The target is orotidine 5'-phosphate decarboxylase from Actinomycetes.

Target sequence: MERAGRQEEARGKRYAWGDQKDGMEPASQIIIALDCDNRATAQNIVDQLGDECRFYKVGLELLTAAGPEFVEHLVARGKEVFLDLKLFEIPNSVAGAVHAAGALGVSLVTVHSMGGTGIMAAAVDAARDFPELRVLALTVVTSMTDSDLADIGLGVSTESQVLRLAGLAKRAGCHGVIASPQEVSALRGLLGGDALIVTPGVALPGDSPGEHTRPGTPRAAIAAGASHVVVGRTVTRAMDPASAFRSVRDNLQPQ

Starting minibinder: MSEKEKDKRLDFKALLLIAIFDMNVAEFIANGGKNKKKYEKRFKKLIKVIKDFIPETAKDPQFEDHQVILKGMIKQLEKLLERIEKSES

This is the structural model for those sequences.
């Protein structure tokens, strides 16, 4: 009896939506975006959050200012790193960057789906050398409208294009996607239970109980099918970042 | 860490710096060269990061090619900065 149950739980490091058992903690679903332009500010946030936050996003701005050494520093301190490079280059260059990220111990890296399946497949192939590295695809930038897509020759809605590109990402072997809160439910349906859906654009709820269930909260994003939420300035610019982080974590707790 | 593992990590850092350079330039170009003050600040910081990294490779001749590429990237960034600064006067 016990052996059969344990055998079903020993799945390695893959995320499985809806099959969350031992080893999945609410705090592990929170990624804090270090959206700043210098190492000292980023380090101060990391120090203030301490052991409670284990997962950080490093974007192009901070990576440019602090260099690869800061990524190594975070990994050496036991932090998971989402390196949000948004790679959009020829396949060999994408493969090289993904391989370098994996070798430095990065957990997540982003690639543009608009670069096509060849670029995404190159990223996925490079990540195979690093079992803990996952490749996330970006689809349509959330600021684009249907008219913006038409201007570049795409006669479909933004919603339809997001689903199309996510489907391509899945076929190319990407491990997940970046999704805004309003996209999460449809993408979970399309991508199945094993895909990561990493969702920025969430906001802390107000004091009202109804705001805990509004679209765009961490709880609502997870309930809709997100695997992770990305929170930036709400935490990093708060008067007390640790308290703000705990508010996000508490929002994710089951009722 | 062995010397081979340390050499591999230097190689990977150089590859990542090349990717950082490529993404910054691509982003600037895709934005039509707008937000010039933002990219002026970024390019200056990137030059500093690259310059600080080069000495880590200077002790081993096997990284001479990396140094050429990294120095070339600095020169390209300096030219971009000159063009930005001229357009702002």
């Amino acid at each position: 009896m016990e052996r059969a149950g344990r055998q079903e739980e020993a799945r390695g490091k893959r995320y499985a939506w809806g099959d969350q058992k031992d080893g999945m903690e609410p705090a592990s679903q929170i990624i804090i975006a270090l959206d700043c332009d210098n190492r000292a500010t980023a380090q101060n946030i990391v120090d203030q959050l301490g052991d409670e936050c284990r997962f950080y996003k490093v974007g192009l701005e901070l990576l440019t200012a602090a260099g690869p050494e800061f990524v190594e520093h975070l990994v050496a301190r036991g932090k998971e790193v989402f390196l949000d490079l948004k790679l959009f280059e020829i396949p060999n260059s994408v493969a090289g960057a993904v391989h370098a990220a994996g070798a430095l111990g990065v957990s997540l890296v982003t690639v543009h789906s608009m670069g096509g399946t060849g670029i995404m497949a190159a990223a996925v192939d490079a990540a195979r050398d690093f079992p803990e590295l996952r490749v996330l695809a970006l689809t349509v930038v959330t600021s684009m409208t249907d008219s913006d897509l038409a201007d570049i020759g795409l006669g479909v809605s933004t919603e339809s294009q997001v689903l199309r590109l996510a489907g391509l990402a899945k076929r190319a072997g990407c491990h997940g996607v970046i999704a805004s809160p309003q996209e999460v439910s449809a993408l979970r349906g399309l991508l199945g239970g094993d895909a990561l859906i990493v969702t920025p654009g969430v906001a802390l709820p107000g004091d009202s109980p109804g705001e805990h269930t509004r679209p765009g909260t961490p709880r609502a994003a997870i309930a809709a099918g997100a695997s992770h939420v990305v929170v930036g300035r709400t935490v990093t610019r708060a008067m007390d970042p640790a308290s703000a982080f705990r508010s996000v974590r508490d929002n994710l707790q089951p009722q | 860490m062995s010397e081979k593992e340390k050499d591999k990590r230097l190689d990977f850092k150089a590859l990542l710096l090349i990717a950082i350079f490529d993404m910054n330039v691509a982003e600037f170009i895709a934005n039509g060269g707008k937000n010039k003050k933002k990219y002026e600040k970024r390019f200056k910081k990137l030059i500093k990061v690259i310059k600080d990294f080069i000495p880590e490779t200077a002790k081993d001749p096997q990284f001479e090619d990396h140094q050429v590429i990294l120095k070339g990237m600095i020169k390209q960034l300096e030219k971009l900065l000159e063009r930005i600064e001229k357009s702002e006067s």

All structures and outcomes here were computed, and none was measured in an experiment.

## Variant 1: L46->F

L46->F, in the binder's second helix, was predicted to boost binding. Leucine had rested against target T64, and phenylalanine kept the same partner. The broader ring may have covered that threonine more fully. This became the best design so far.

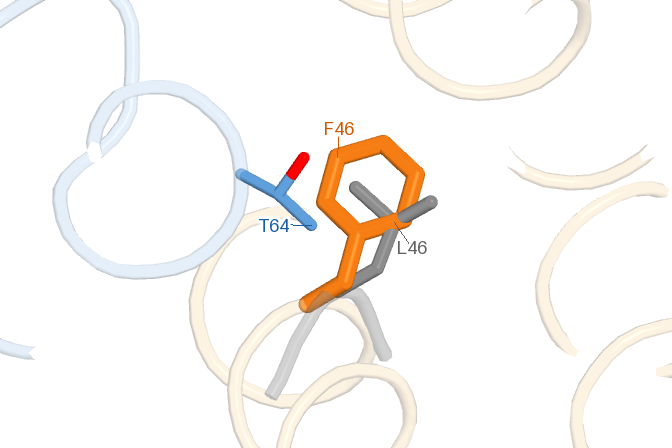
L46->F beside target T64, with the old side chain gray, the new one orange and the target's residues blue. These views use one predicted model apiece and draw its polar contacts as dashes; the discussion ignores those that don't recur across predictions.

## Variant 2: A26->R

Predicted binding rose with A26->R in the binder's first helix, and the substitution was carried forward. Alanine had made no lasting contact, whereas arginine reached F88 in a target loop. Its length and flat guanidinium group plausibly suited that aromatic neighbor.

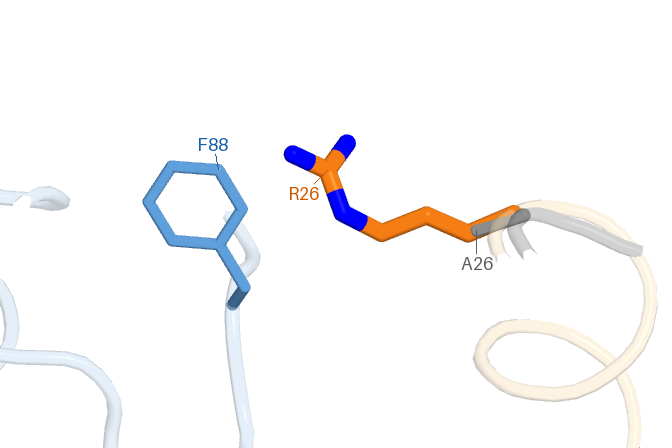
A26->R with target F88.

## Variant 3: K41->Q

K41->Q, in the second helix, left predicted binding about the same and was not kept. Lysine had formed a salt bridge with target D37, while neutral glutamine found no stable partner. The bridge apparently contributed little, perhaps because binder K45 also paired with D37.

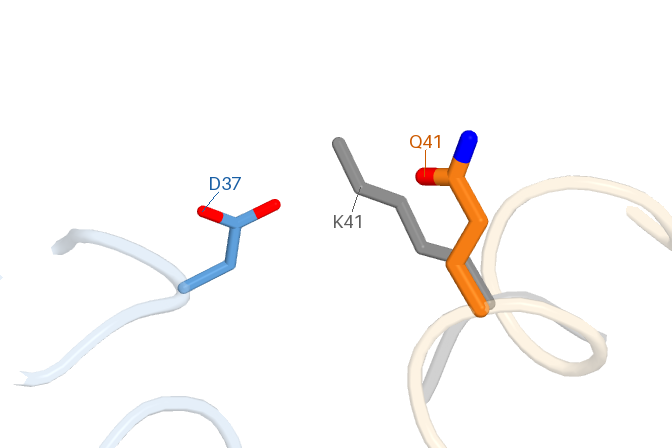
K41->Q with target D37.

## Variant 4: K41->R

With K41->R, predicted binding was essentially unchanged. Arginine preserved the positive charge but only grazed target D37, in place of lysine's salt bridge. This again suggested a tolerant position, and K41 stayed.

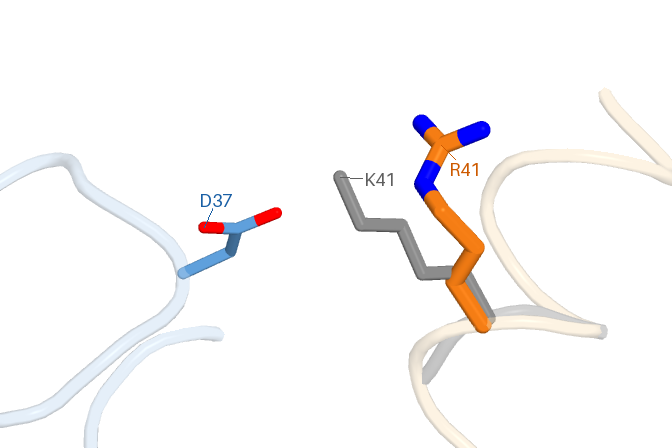
K41->R with target D37.

## Variant 5: R26->M and R42->G

Together, R26->M and R42->G were predicted to diminish binding sharply. R26 had lain against target F88, and R42, in the second helix, against target E61 and T64. The variant could not be placed reliably, so its contacts were unknown. Glycine removes the side chain and can destabilize a helix, but the two effects could not be separated. Both arginines stayed.

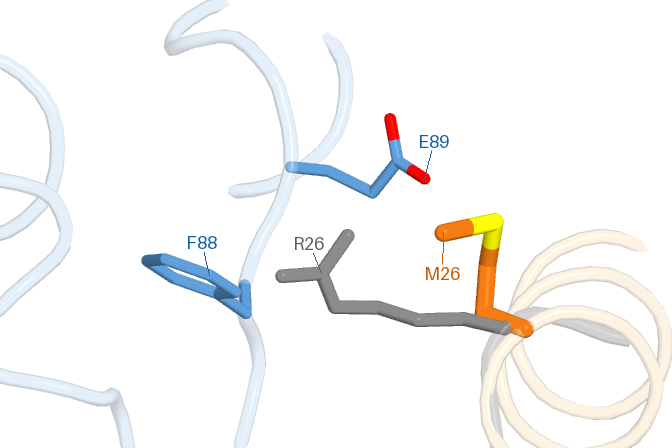
R26->M with target F88 and E89, the variant overlaid on the earlier design's pose.

## Variant 6: N24->Y

N24->Y, in the first helix, caused a large drop in predicted binding and was discarded. Asparagine had touched target L60 and hydrogen-bonded to T64. With tyrosine, no dependable binding arrangement emerged. The bulky ring may have been too large for the space beside this target helix.

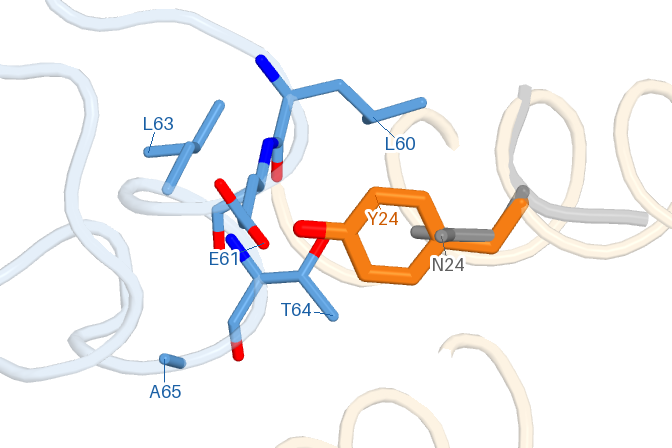
N24->Y with target L60, E61, L63, T64 and A65, the variant overlaid on the earlier design's pose.

## Variant 7: F46->H

F46->H was predicted to diminish binding greatly. Phenylalanine had sat against target T64, but the histidine variant's position on the target was uncertain. A smaller, more polar ring probably made a poor replacement for a hydrophobic one, and F46 was retained.

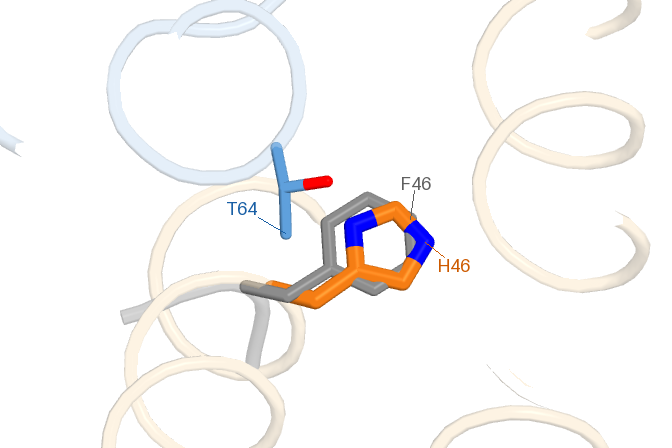
F46->H with target T64.

## Variant 8: M23->K

Predicted binding fell with M23->K in the first helix. Methionine had contacted target L60, L87 and E89. Lysine kept L60 and hydrogen-bonded to the backbone of target L85, but gave up the others. Binder K13 also lost contact with target P68, and binder L16 with target L83. A charge may have been unwelcome among these leucines, and the substitution was dropped.

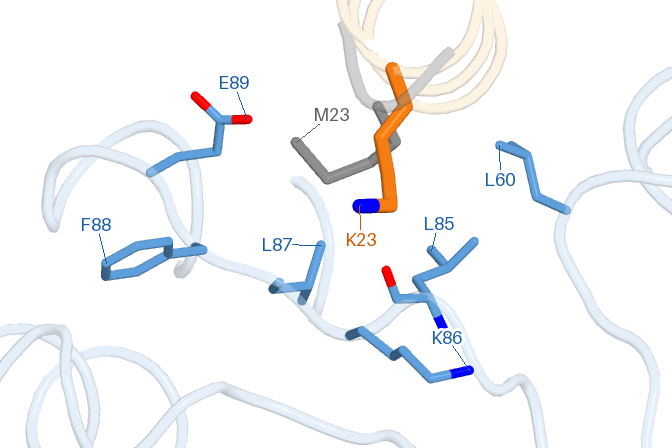
M23->K with target L60, L85, K86, L87, F88 and E89.

## Variant 9: L17->N

For L17->N, in the first helix, the prediction was much weaker binding, so leucine stayed. Both side chains touched target P68, and the contacts did not explain the loss. Asparagine's polarity or lower helix propensity might have mattered in this particular design.

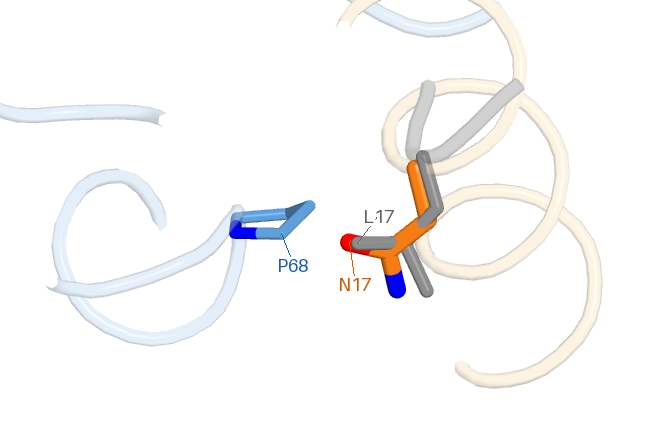
L17->N with target P68.

## Variant 10: N24->L

N24->L was predicted to boost binding, giving a new best design so far. Asparagine's contact with target L60 and hydrogen bond to T64 gave way to a nonpolar contact with T64. Elsewhere, binder L16 gained target A100 and L104, and binder R9 settled against target E72, while binder I20 and R42 lost T64.

The hydrogen bond was evidently dispensable. Leucine, hydrophobic but smaller than tyrosine, may have let the helix seat better.

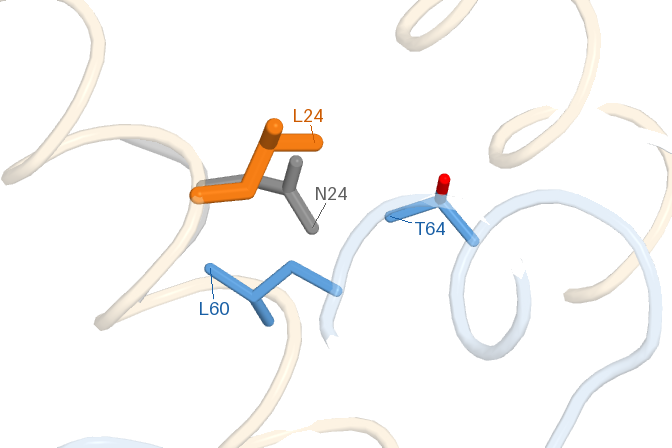
N24->L with target L60 and T64.

## Variant 11: F46->D

A steep decline in predicted binding followed F46->D, which was not kept. F46 had rested on target T64 and shared a backbone-to-backbone hydrogen bond with it. The aspartate variant yielded no trustworthy placement. As with histidine, losing hydrophobic surface was a likely cause, here compounded by a charge that would be costly to bury.

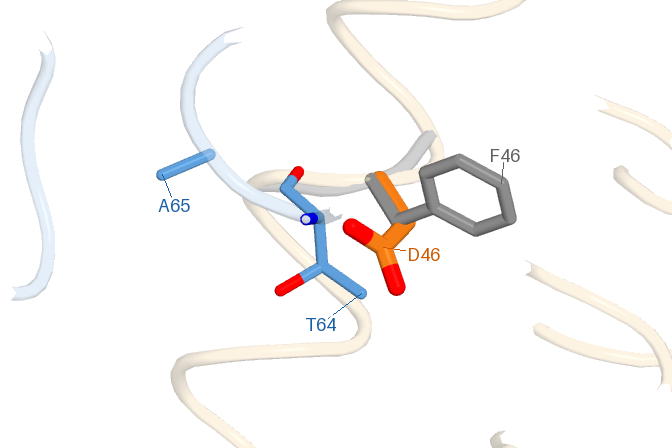
F46->D with target T64 and A65, the variant overlaid on the earlier design's pose.

## Variant 12: I20->L

I20->L, in the first helix, was predicted to diminish binding severely. Leucine kept isoleucine's contact with target L63 and added T64, while binder V49 gained target G67. However, binder F12, K13 and L15 lost target L104, P68 and A100, respectively. The different branching may have shifted the helix and loosened its earlier turns. I20 was retained.

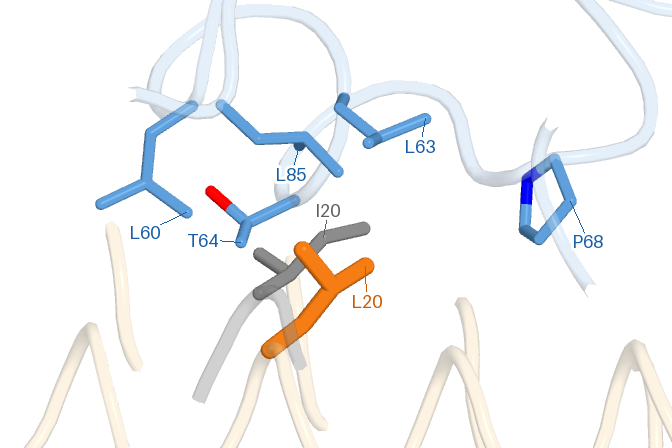
I20->L with target L60, L63, T64, P68 and L85.

## Variant 13: F12->I and M23->T

The pair F12->I and M23->T, both in the first helix, was predicted to boost binding and became the best design so far. I12 kept phenylalanine's contacts with target A100, A103 and L104 but lost H99. T23 kept L60, gave up methionine's contacts with L87, F88 and E89, and hydrogen-bonded to the backbone of target L85.

Binder A19, D22 and L24 gained target L85, E89 and L60, respectively, while binder K13 stopped resting against target E72. Smaller side chains may have allowed a closer fit, though neither substitution could be credited alone. K23 had also bonded to L85, so that bond was no guarantee of improvement.

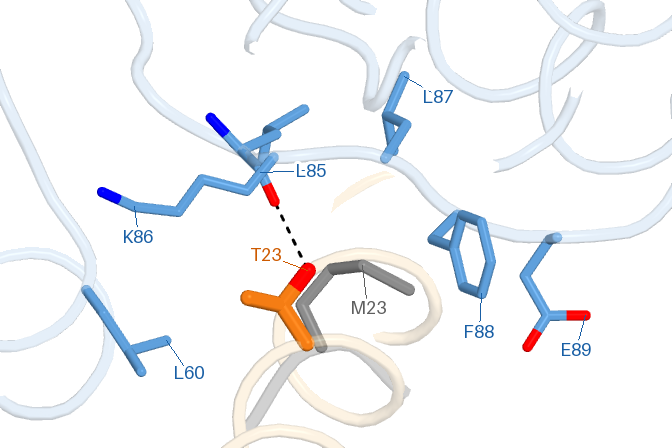
M23->T with target L60, L85, K86, L87, F88 and E89.

## Variant 14: L17->N

Repeated on the updated design, L17->N made little difference to predicted binding and was not adopted. Either residue again touched target P68. The substitutions accepted since variant 9 may have made the interface less dependent on this leucine, although the contacts did not show how.

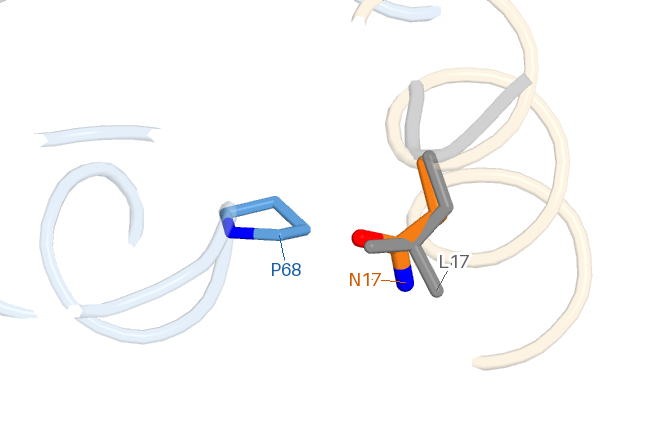
L17->N with target P68.

## Variant 15: D22->N

Predicted binding held roughly steady with D22->N in the first helix. Aspartate had sat against target E89 despite their like charges, and asparagine kept the contact without the repulsion. That repulsion seemed to cost little, possibly because binder R26 was nearby. D22 stayed.

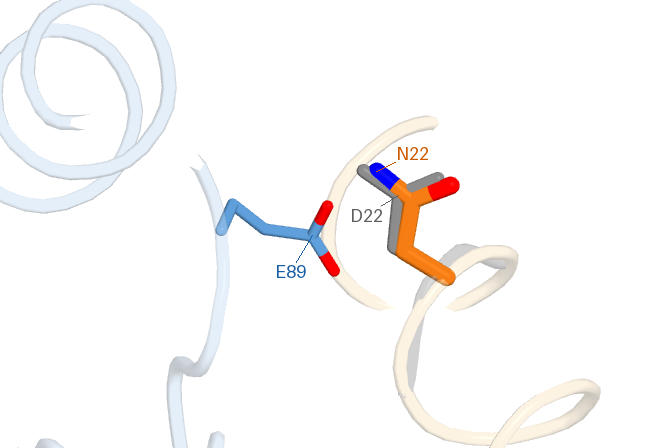
D22->N with target E89.

## Variant 16: R26->M and E27->D

Combining R26->M with E27->D had no clear effect on predicted binding, and neither was kept. By now R26 touched target F88, hydrogen-bonded to the backbones of K86 and F88, and formed a salt bridge with E89. Methionine retained only the F88 contact, while D27 touched target L60 as E27 had.

Reaching F88 may therefore have mattered more than arginine's polar bonds. The result also cast suspicion on R42->G in variant 5, although the surrounding design differed.

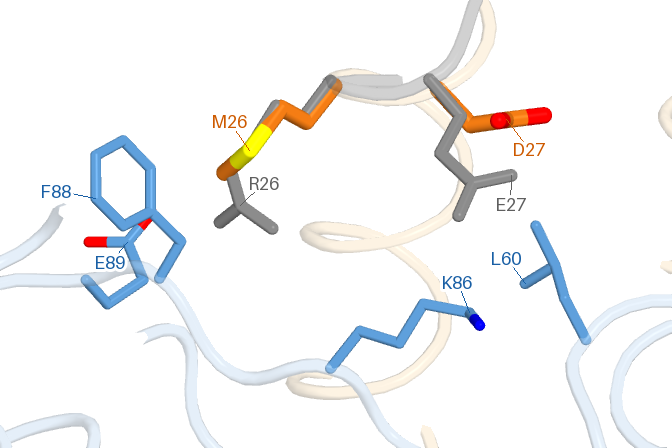
R26->M and E27->D with target L60, K86, F88 and E89.

## Variant 17: T23->I and F46->Y

T23->I with F46->Y was predicted to diminish binding substantially, and both were rejected. I23 touched target L60 and L85 but lacked threonine's hydrogen bond to the L85 backbone. Y46 preserved both the side-chain contact and the backbone bond with target T64. Binder L15, A19 and D22 lost target A100, L85 and E89, respectively.

These losses along the first helix hinted at position 23, but tyrosine's added hydroxyl could not be ruled out.

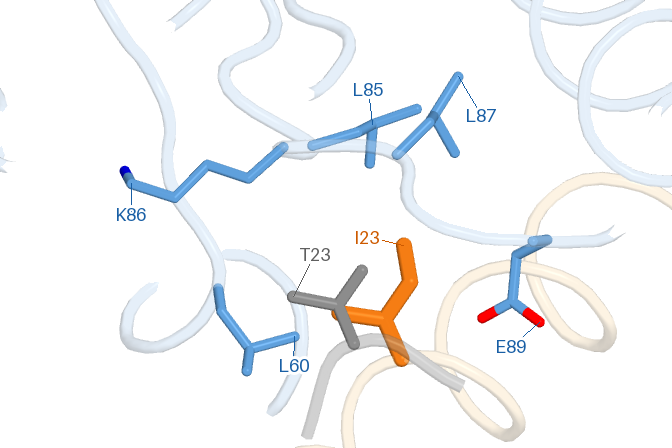
T23->I with target L60, L85, K86, L87 and E89.

## The final design

Variant 13 was the best overall, carrying F12->I, M23->T, N24->L, A26->R and L46->F. It was predicted to bind far better than the starting design, with a confidently modelled interface.

Final sequence: MSEKEKDKRLDIKALLLIAIFDTLVREFIANGGKNKKKYEKRFKKFIKVIKDFIPETAKDPQFEDHQVILKGMIKQLEKLLERIEKSES

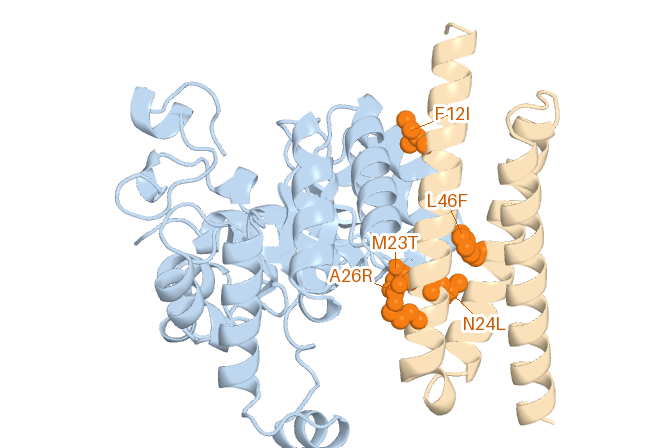
The whole final complex, with the target pale blue, the binder pale orange and side chains that differ from the start as orange spheres.

## What this target wants

The predictions favored a largely hydrophobic face on the binder's first helix: I12, L15 and L16 around target A100, isoleucine at 20 against target L63, and leucine at 24 against target L60 and T64. They also favored small, polar threonine at 23, accepted together with I12, and a long side chain at 26 reaching target F88.

On the second helix, phenylalanine was preferred at 46 against target T64, and R42 beside target E61 seemed worth preserving. Binder R9 and K13 paired with target E72, and binder K45 with target D37, but these were never varied. Binder positions 22 and 41 tolerated the changes tried, while tolerance at 17 depended on the rest of the design.

The predictions argued against histidine or aspartate at 46, tyrosine at 24, lysine at 23 and even the conservative leucine at 20. They also disfavored R26->M with R42->G, and T23->I with F46->Y, as pairs. Overall, they favored well-fitted hydrophobic side chains more consistently than any individual salt bridge or hydrogen bond.